Design review of a minibinder against a Paenibacillus DUF4871 domain-containing protein

Target sequence: MRRYLTMILLTIFISSCGTNTQEPNLTKWEVSPLFVSGPYTMIGKEGRLGFIYSDNELSRFYPGKQQKYMWHFWGSDPQKSQAKLGKEVKVIAVSKTTGKEMELMKTKVMQSGSYYVQSEIWDNEPAFRVPSMMSLPSPGLWRLDVYIDDKLFDSVVVRVHKKA

Starting binder, 92 residues: QYTYYEYQADLFYTDYSEVLKKKYKIDVPIQTDVDHKKSMEYLLNVLKKKGLISDKDFKELMKLLKDKNIDDKGEDKFFKLLGKVLKELVKQ

Backbone model:
Amino acid sequence: MRRYLTMILLTIFISSCGTNTQEPNLTKWEVSPLFVSGPYTMIGKEGRLGFIYSDNELSRFYPGKQQKYMWHFWGSDPQKSQAKLGKEVKVIAVSKTTGKEMELMKTKVMQSGSYYVQSEIWDNEPAFRVPSMMSLPSPGLWRLDVYIDDKLFDSVVVRVHKKA
Amino acid sequence: QYTYYEYQADLFYTDYSEVLKKKYKIDVPIQTDVDHKKSMEYLLNVLKKKGLISDKDFKELMKLLKDKNIDDKGEDKFFKLLGKVLKELVKQ
Repeated sequence: MRRYLTMILLTIFISSCGTNTQEPNLTKWEVSPLFVSGPYTMIGKEGRLGFIYSDNELSRFYPGKQQKYMWHFWGSDPQKSQAKLGKEVKVIAVSKTTGKEMELMKTKVMQSGSYYVQSEIWDNEPAFRVPSMMSLPSPGLWRLDVYIDDKLFDSVVVRVHKKA
Repeated sequence: QYTYYEYQADLFYTDYSEVLKKKYKIDVPIQTDVDHKKSMEYLLNVLKKKGLISDKDFKELMKLLKDKNIDDKGEDKFFKLLGKVLKELVKQ
């Protein structure tokens, strides 16, 4: 039994050393949870970031399928929502399977707070929102690393489904 | 990437599409490849047909929507007026 544990630990070490030079992300390779915010279902981290998404045929990712997804962001630490106007949001997608990295979107924040009626139906209104058109090329788990003004903010993990 | 107009239009569709569908039976097109201005013109025409927008507001919004020389201030005026109209529909 101790020899099994030793070989398992050695295998884990070899696997870690066998990866490319990328630093491990603290985010687990697990599809991010769904949560409800106001009238919407979202995928991501409740109270921090997410985008409108339901696990159904309309919203699912399939290879090469381009679709609109509305990102929502809640108050970052000391920064107010107006301080994000003109800042750039960039999403870098990373494939778990291949390690492929690609820029999925890059957009300047052009609205903060609720300019619209949605503020009356949220207990915790998003600080700002960013529209996106996103497409992922291959099946499997993809980590969406979100940068605000070139600083990593957080990540969302999605599954790209195989077509039937 | 996104123009200012496209950014605001997508925010409005996101915020209002479910209420418009459920309360007023208005199906707003959400196709990603559809011209944003054509989709907006469709919405304005349906609001007018259903009596959900005043003639004054409809004419002003259509004038701004069709202005080929519109600048950032004109686009702000458009979305400010549109927001006023749609916000009132949701609260009714």

The binder began with its first helix lying across the target's strands and neighbouring loops. Binder Tyr7 and Leu11 covered a patch that included target Val109, Met70 and Pro131, while binder Asp10 and Asp15 formed salt bridges with target Lys68 and Arg129, respectively.

All structures and binding changes here were computed by a model that predicted and rated each variant's interface, and none was measured. Each step edited the binder and was compared with the reference, the best design up to that point.

Step 1. Phe12 to Tyr, Tyr16 to Arg and Lys80 to Leu were expected to hurt badly. In the reference, Phe12 and Lys80 lay against target Tyr116 and Tyr115, and Tyr16 grazed the same loop. The variant could not be placed reliably, leaving the cause open.

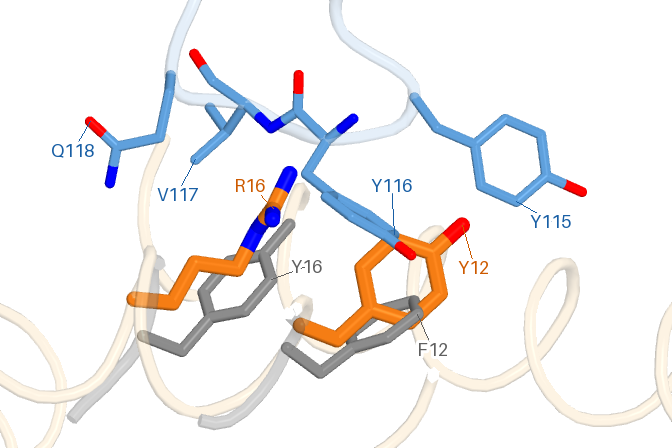
Tyr16 to Arg and Phe12 to Tyr, overlaid on the reference pose near target Tyr115 and Tyr116, with old side chains gray, new ones orange and target residues blue. Only one of the repeated predictions is pictured each time, with dashes for its possible hydrogen bonds; only those that persist from model to model count as bonds in the text.

Step 2. Leu11 to Trp with Thr32 to Gln brought a large expected loss. Leu11 had nestled among target Met70, Gln111 and Arg129, whereas Thr32 had made only marginal contact. No dependable pose emerged, perhaps because tryptophan was too bulky for the leucine's space.

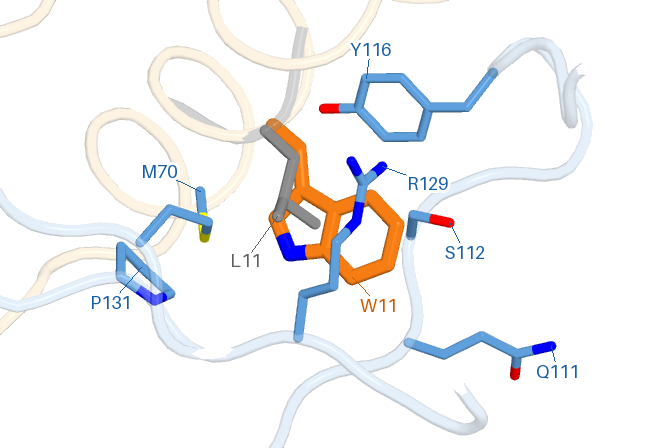
Leu11 to Trp among target Met70, Gln111 and Arg129.

Step 3. Tyr2 to Ala, Lys80 to Tyr and Lys91 to Glu were expected to do considerable harm. The binder shifted, Ala2 lacked the tyrosine's packing on target Pro131 and Ser132, and neither Tyr80 nor Glu91 held a contact. Losing a ring against proline plausibly contributed.

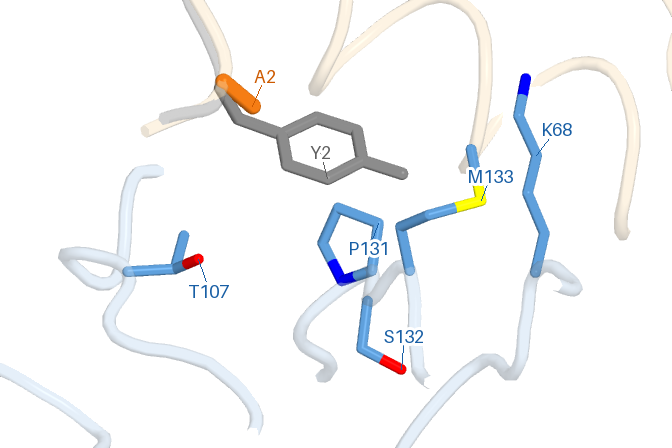
Tyr2 to Ala beside target Pro131 and Ser132.

Step 4. Leu11 to Phe, Phe12 to Ile and Thr32 to Tyr were expected to hurt. Phe11 kept target Met70 and Arg129 and reached Pro131, and Tyr32 met target Gln67. However, Ile12 gave up target Tyr116, and binder Tyr7 slipped off target Thr107 and Val109. The larger residue at 11 may have displaced its neighbour on the helix.

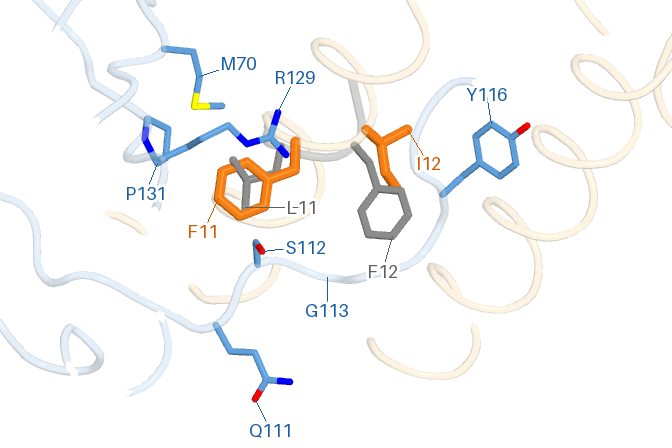
Leu11 to Phe and Phe12 to Ile near target Met70, Tyr116 and Arg129.

Step 5. For Asp10 to Tyr, Thr14 to Val and Lys87 to Leu, the expectation was a steep decline. Tyr10 hydrogen-bonded to the backbone of target Lys68 and Tyr69, Val14 added packing on target Tyr40 and Ile52, and Leu87 stayed peripheral. The salt bridge to Lys68 was gone, though, and the added packing may have been a poor trade for it.

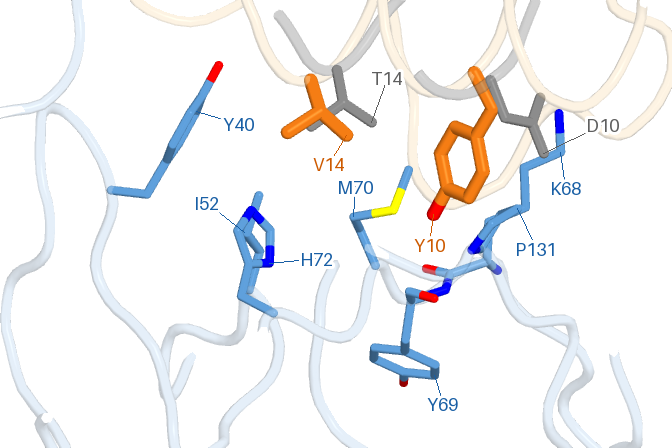
Thr14 to Val and Asp10 to Tyr near target Tyr40, Lys68 and Met70.

Step 6. Leu11 to Lys, Thr14 to Ile and Thr32 to Val were expected to hurt severely. Leu11 and Thr14 had both rested on target Met70, and the variant found no convincing pose. A positive charge between that methionine and target Arg129 was a likely liability.

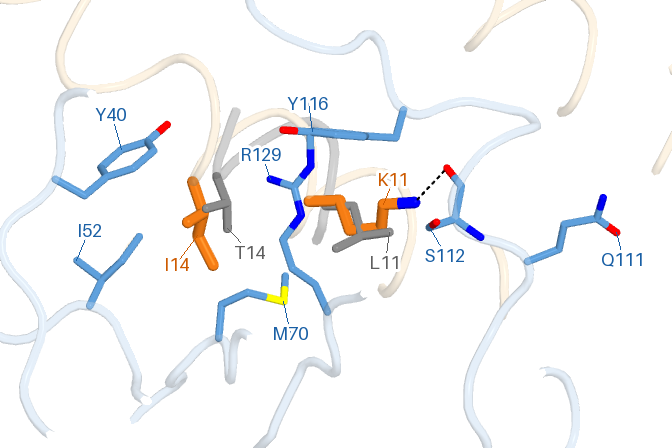
Leu11 to Lys and Thr14 to Ile around target Tyr40, Met70 and Arg129.

Step 7. Leu11 to Arg, His36 to Asn and Val90 to Lys also carried a heavy expected penalty. The binder's placement was again uncertain. Arg11 may have been repelled by target Arg129, but the step also removed the histidine that had hydrogen-bonded to target Lys68. Val90 had been clear of the interface.

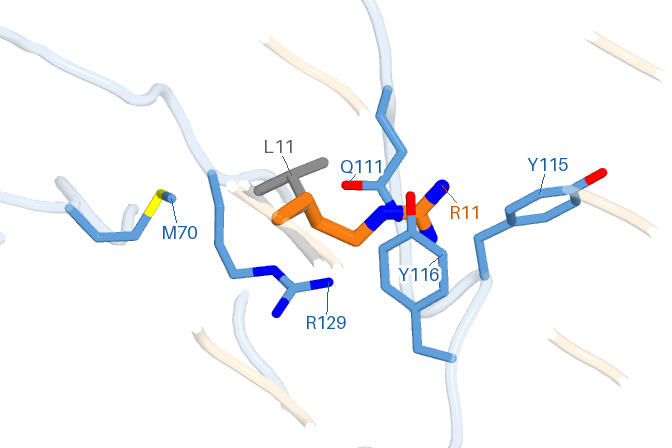
Leu11 to Arg, overlaid on the reference pose near target Met70 and Arg129.

Step 8. Leu11 to Ile, Ser39 to Thr and Phe79 to Val were expected to hurt. The pose moved, yet Ile11 retained the leucine's partners and added target Tyr115, while positions 39 and 79 remained off the interface. These contacts did not explain the loss, although shrinking Phe79 might have loosened the binder's own fold.

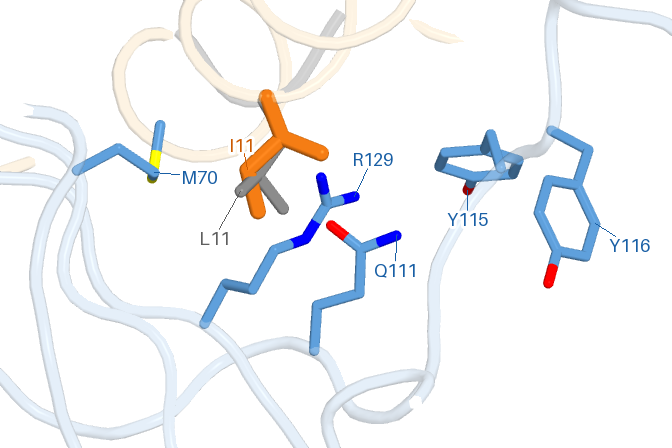
Leu11 to Ile beside target Met70, Tyr115 and Arg129.

Step 9. Tyr16 to Ile and Val34 to Ile were expected to help, and both entered the reference. Val34, in a binder loop, had made no lasting contact. In a shifted pose, Ile34 packed against target Gln66, Gln67 and Met133 and hydrogen-bonded to the Lys68 backbone. Ile16 sat clear of the target, binder Phe12 left target Tyr116, and binder Gln8 gained bonds to the backbone of target Gln111 and Gly113. The longer side chain at 34 may have anchored the loop, but neither edit was tested alone.

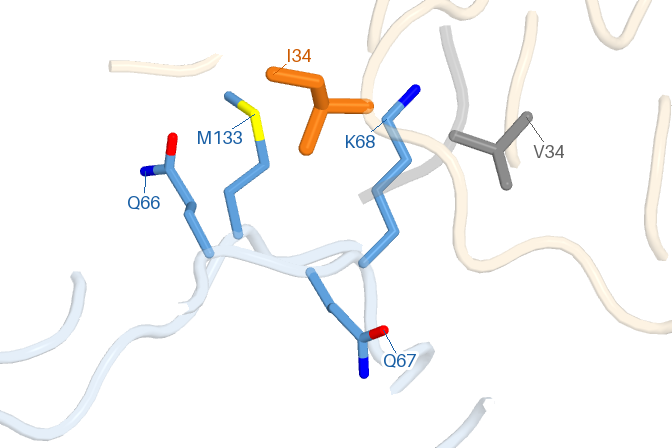
Val34 to Ile near target Gln66, Gln67, Lys68 and Met133, with the old binder overlaid on the new pose.

Step 10. Glu18 to Asp with Lys22 to Leu was expected to hurt. Asp18 found a salt bridge with target Arg129 but no longer covered target Pro39 or Ile121. Leu22 packed on those residues, at the price of the lysine's salt bridge to target Asp123 and its bond to the Ile121 backbone. This suggested that the loop favored a polar partner at 22.

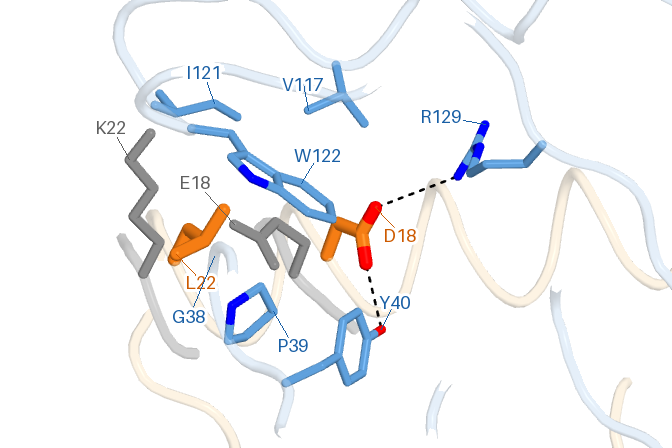
Glu18 to Asp and Lys22 to Leu near target Pro39, Ile121, Trp122 and Arg129.

Step 11. Asp10 to Lys, Glu18 to Arg and Val90 to Ser were expected to hurt greatly. No credible pose remained. Asp10 had paired with target Lys68, Glu18 had lain against target Trp122, and Val90 had rested on target Glu120 and Ile121. Reversing charges near target Lys68 and Arg129 probably introduced repulsion.

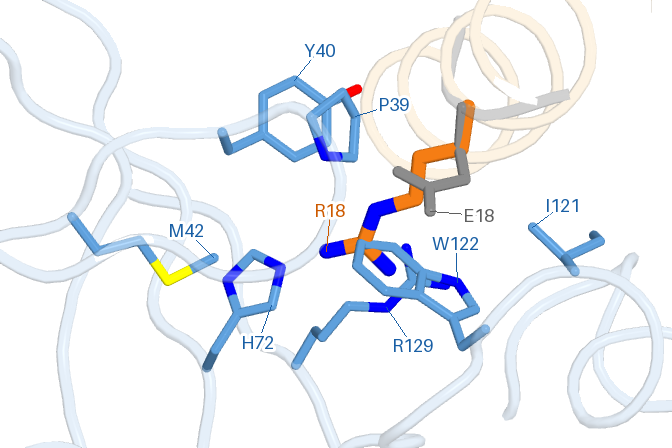
Glu18 to Arg, overlaid on the reference pose near target Tyr40, Trp122 and Arg129.

Step 12. Lys21 to Ile, made alone, was expected to help and was carried forward. Both side chains touched target Pro39, and binder Lys87 now also reached target Val117. A compact hydrocarbon probably suited the proline ring better than a flexible, charged chain did.

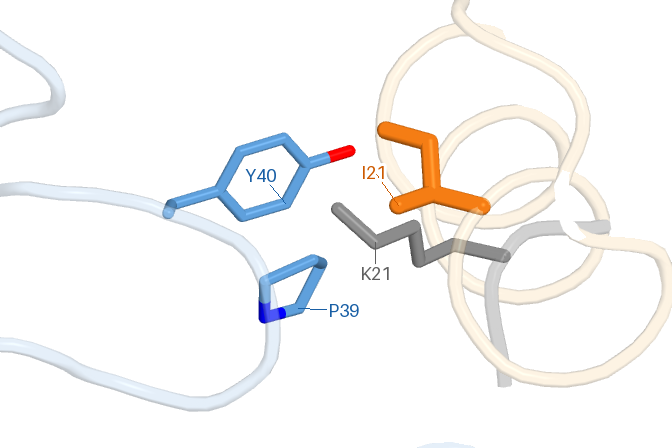
Lys21 to Ile beside target Pro39 and Tyr40.

Step 13. Phe12 to Leu came with an expected loss. The phenylalanine had spanned target Gly113 and Ser114, whereas leucine reached only Ser114. Glycine leaves its backbone exposed, and a flat ring may have covered it better.

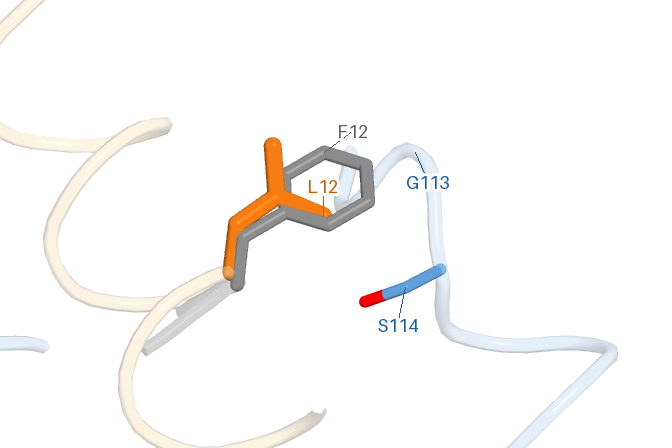
Phe12 to Leu at target Gly113 and Ser114.

Step 14. Gln8 to Ile was expected to hurt. Isoleucine could not reproduce the amide's hydrogen bonds to the backbone of target Gln111 and Gly113, and merely brushed target Met110 and Tyr116. Binder Phe12 also moved off Gly113 and Ser114, suggesting that Gln8 had held this loop against the helix.

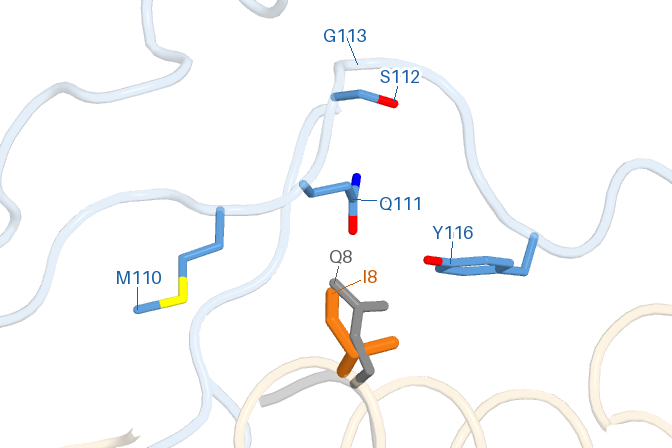
Gln8 to Ile near target Met110, Gln111 and Gly113.

Step 15. Leu11 to Ile, Glu18 to Tyr and Gly83 to Ser were expected to help, and all were adopted. Tyr18 kept the glutamate's packing on target Pro39, Tyr40, Ile121 and Trp122, extended it to Gly38, and added hydrogen bonds to Asp123 and the Ile121 backbone. Ile11 kept the same partners as leucine, and Ser83 only skimmed the target. A ring tipped with a hydroxyl seemed well matched to this partly greasy, partly polar site, though the gain could not be assigned to one edit.

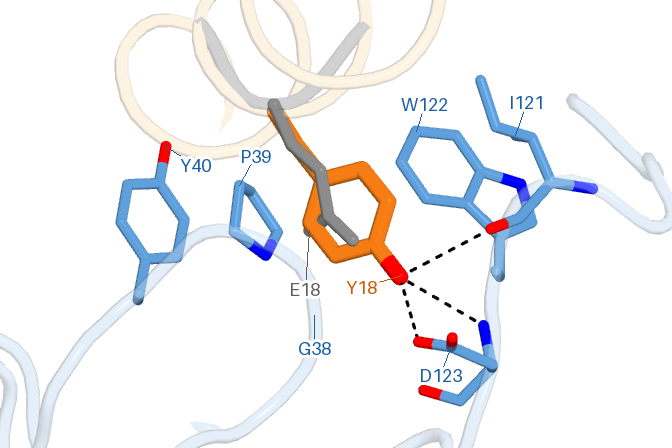
Glu18 to Tyr among target Pro39, Tyr40, Ile121, Trp122 and Asp123.

Step 16. Tyr4 to Gln was expected to make little difference, and the reference stood. Gln4 packed on target Met110, which the tyrosine had only grazed, so this edge position appeared tolerant.

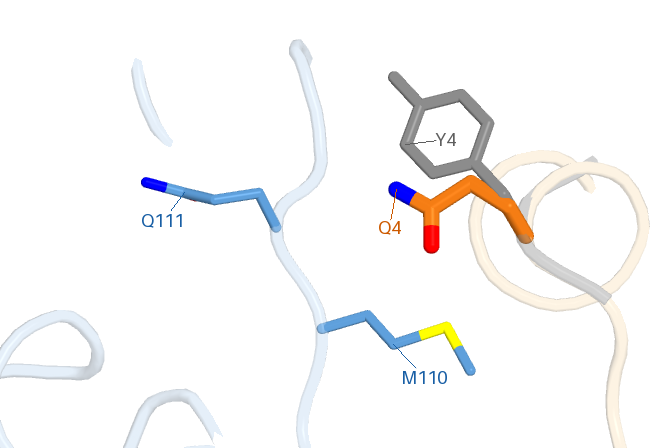
Tyr4 to Gln beside target Met110 and Gln111.

The best design was the one from step 15, carrying Ile11, Ile16, Tyr18, Ile21, Ile34 and Ser83. Its interface was modelled with confidence, and it was expected to bind far better than the start.

Final binder: QYTYYEYQADIFYTDISYVLIKKYKIDVPIQTDIDHKKSMEYLLNVLKKKGLISDKDFKELMKLLKDKNIDDKGEDKFFKLLSKVLKELVKQ

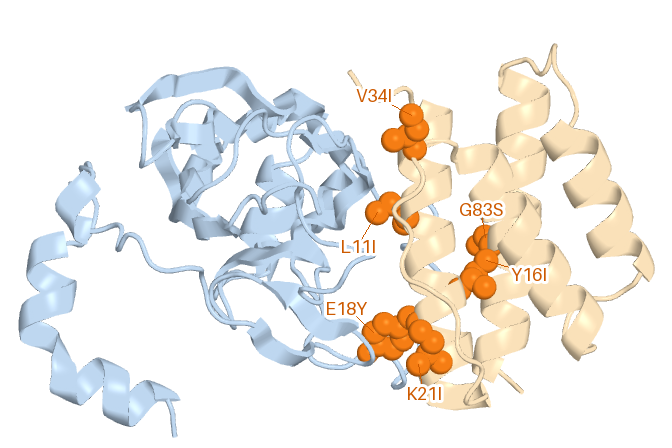
The final complex, with the target pale blue, the binder pale orange and side chains that differ from the start as orange spheres.

The predictions favored a first helix that paired hydrophobic packing with well-placed polar groups. Single edits gave the clearest support for an amide at binder position 8 and an aromatic ring at 12, both facing the target's Gly113 loop, and for a branched hydrophobe at 21 against target Pro39. Combined edits pointed to tyrosine at 2 over target Pro131, leucine or isoleucine at 11 against target Met70, tyrosine at 18 beside target Trp122, and isoleucine at 34 near target Met133.

The best model also retained binder Tyr7, which was never varied, and salt bridges from binder Asp10, Asp15 and Lys22 to target Lys68, Arg129 and Asp123, respectively. The predictions argued against large rings at 11, positive charges at 10, 11 or 18, and trading the interface's hydrogen bonds or salt bridges for extra packing.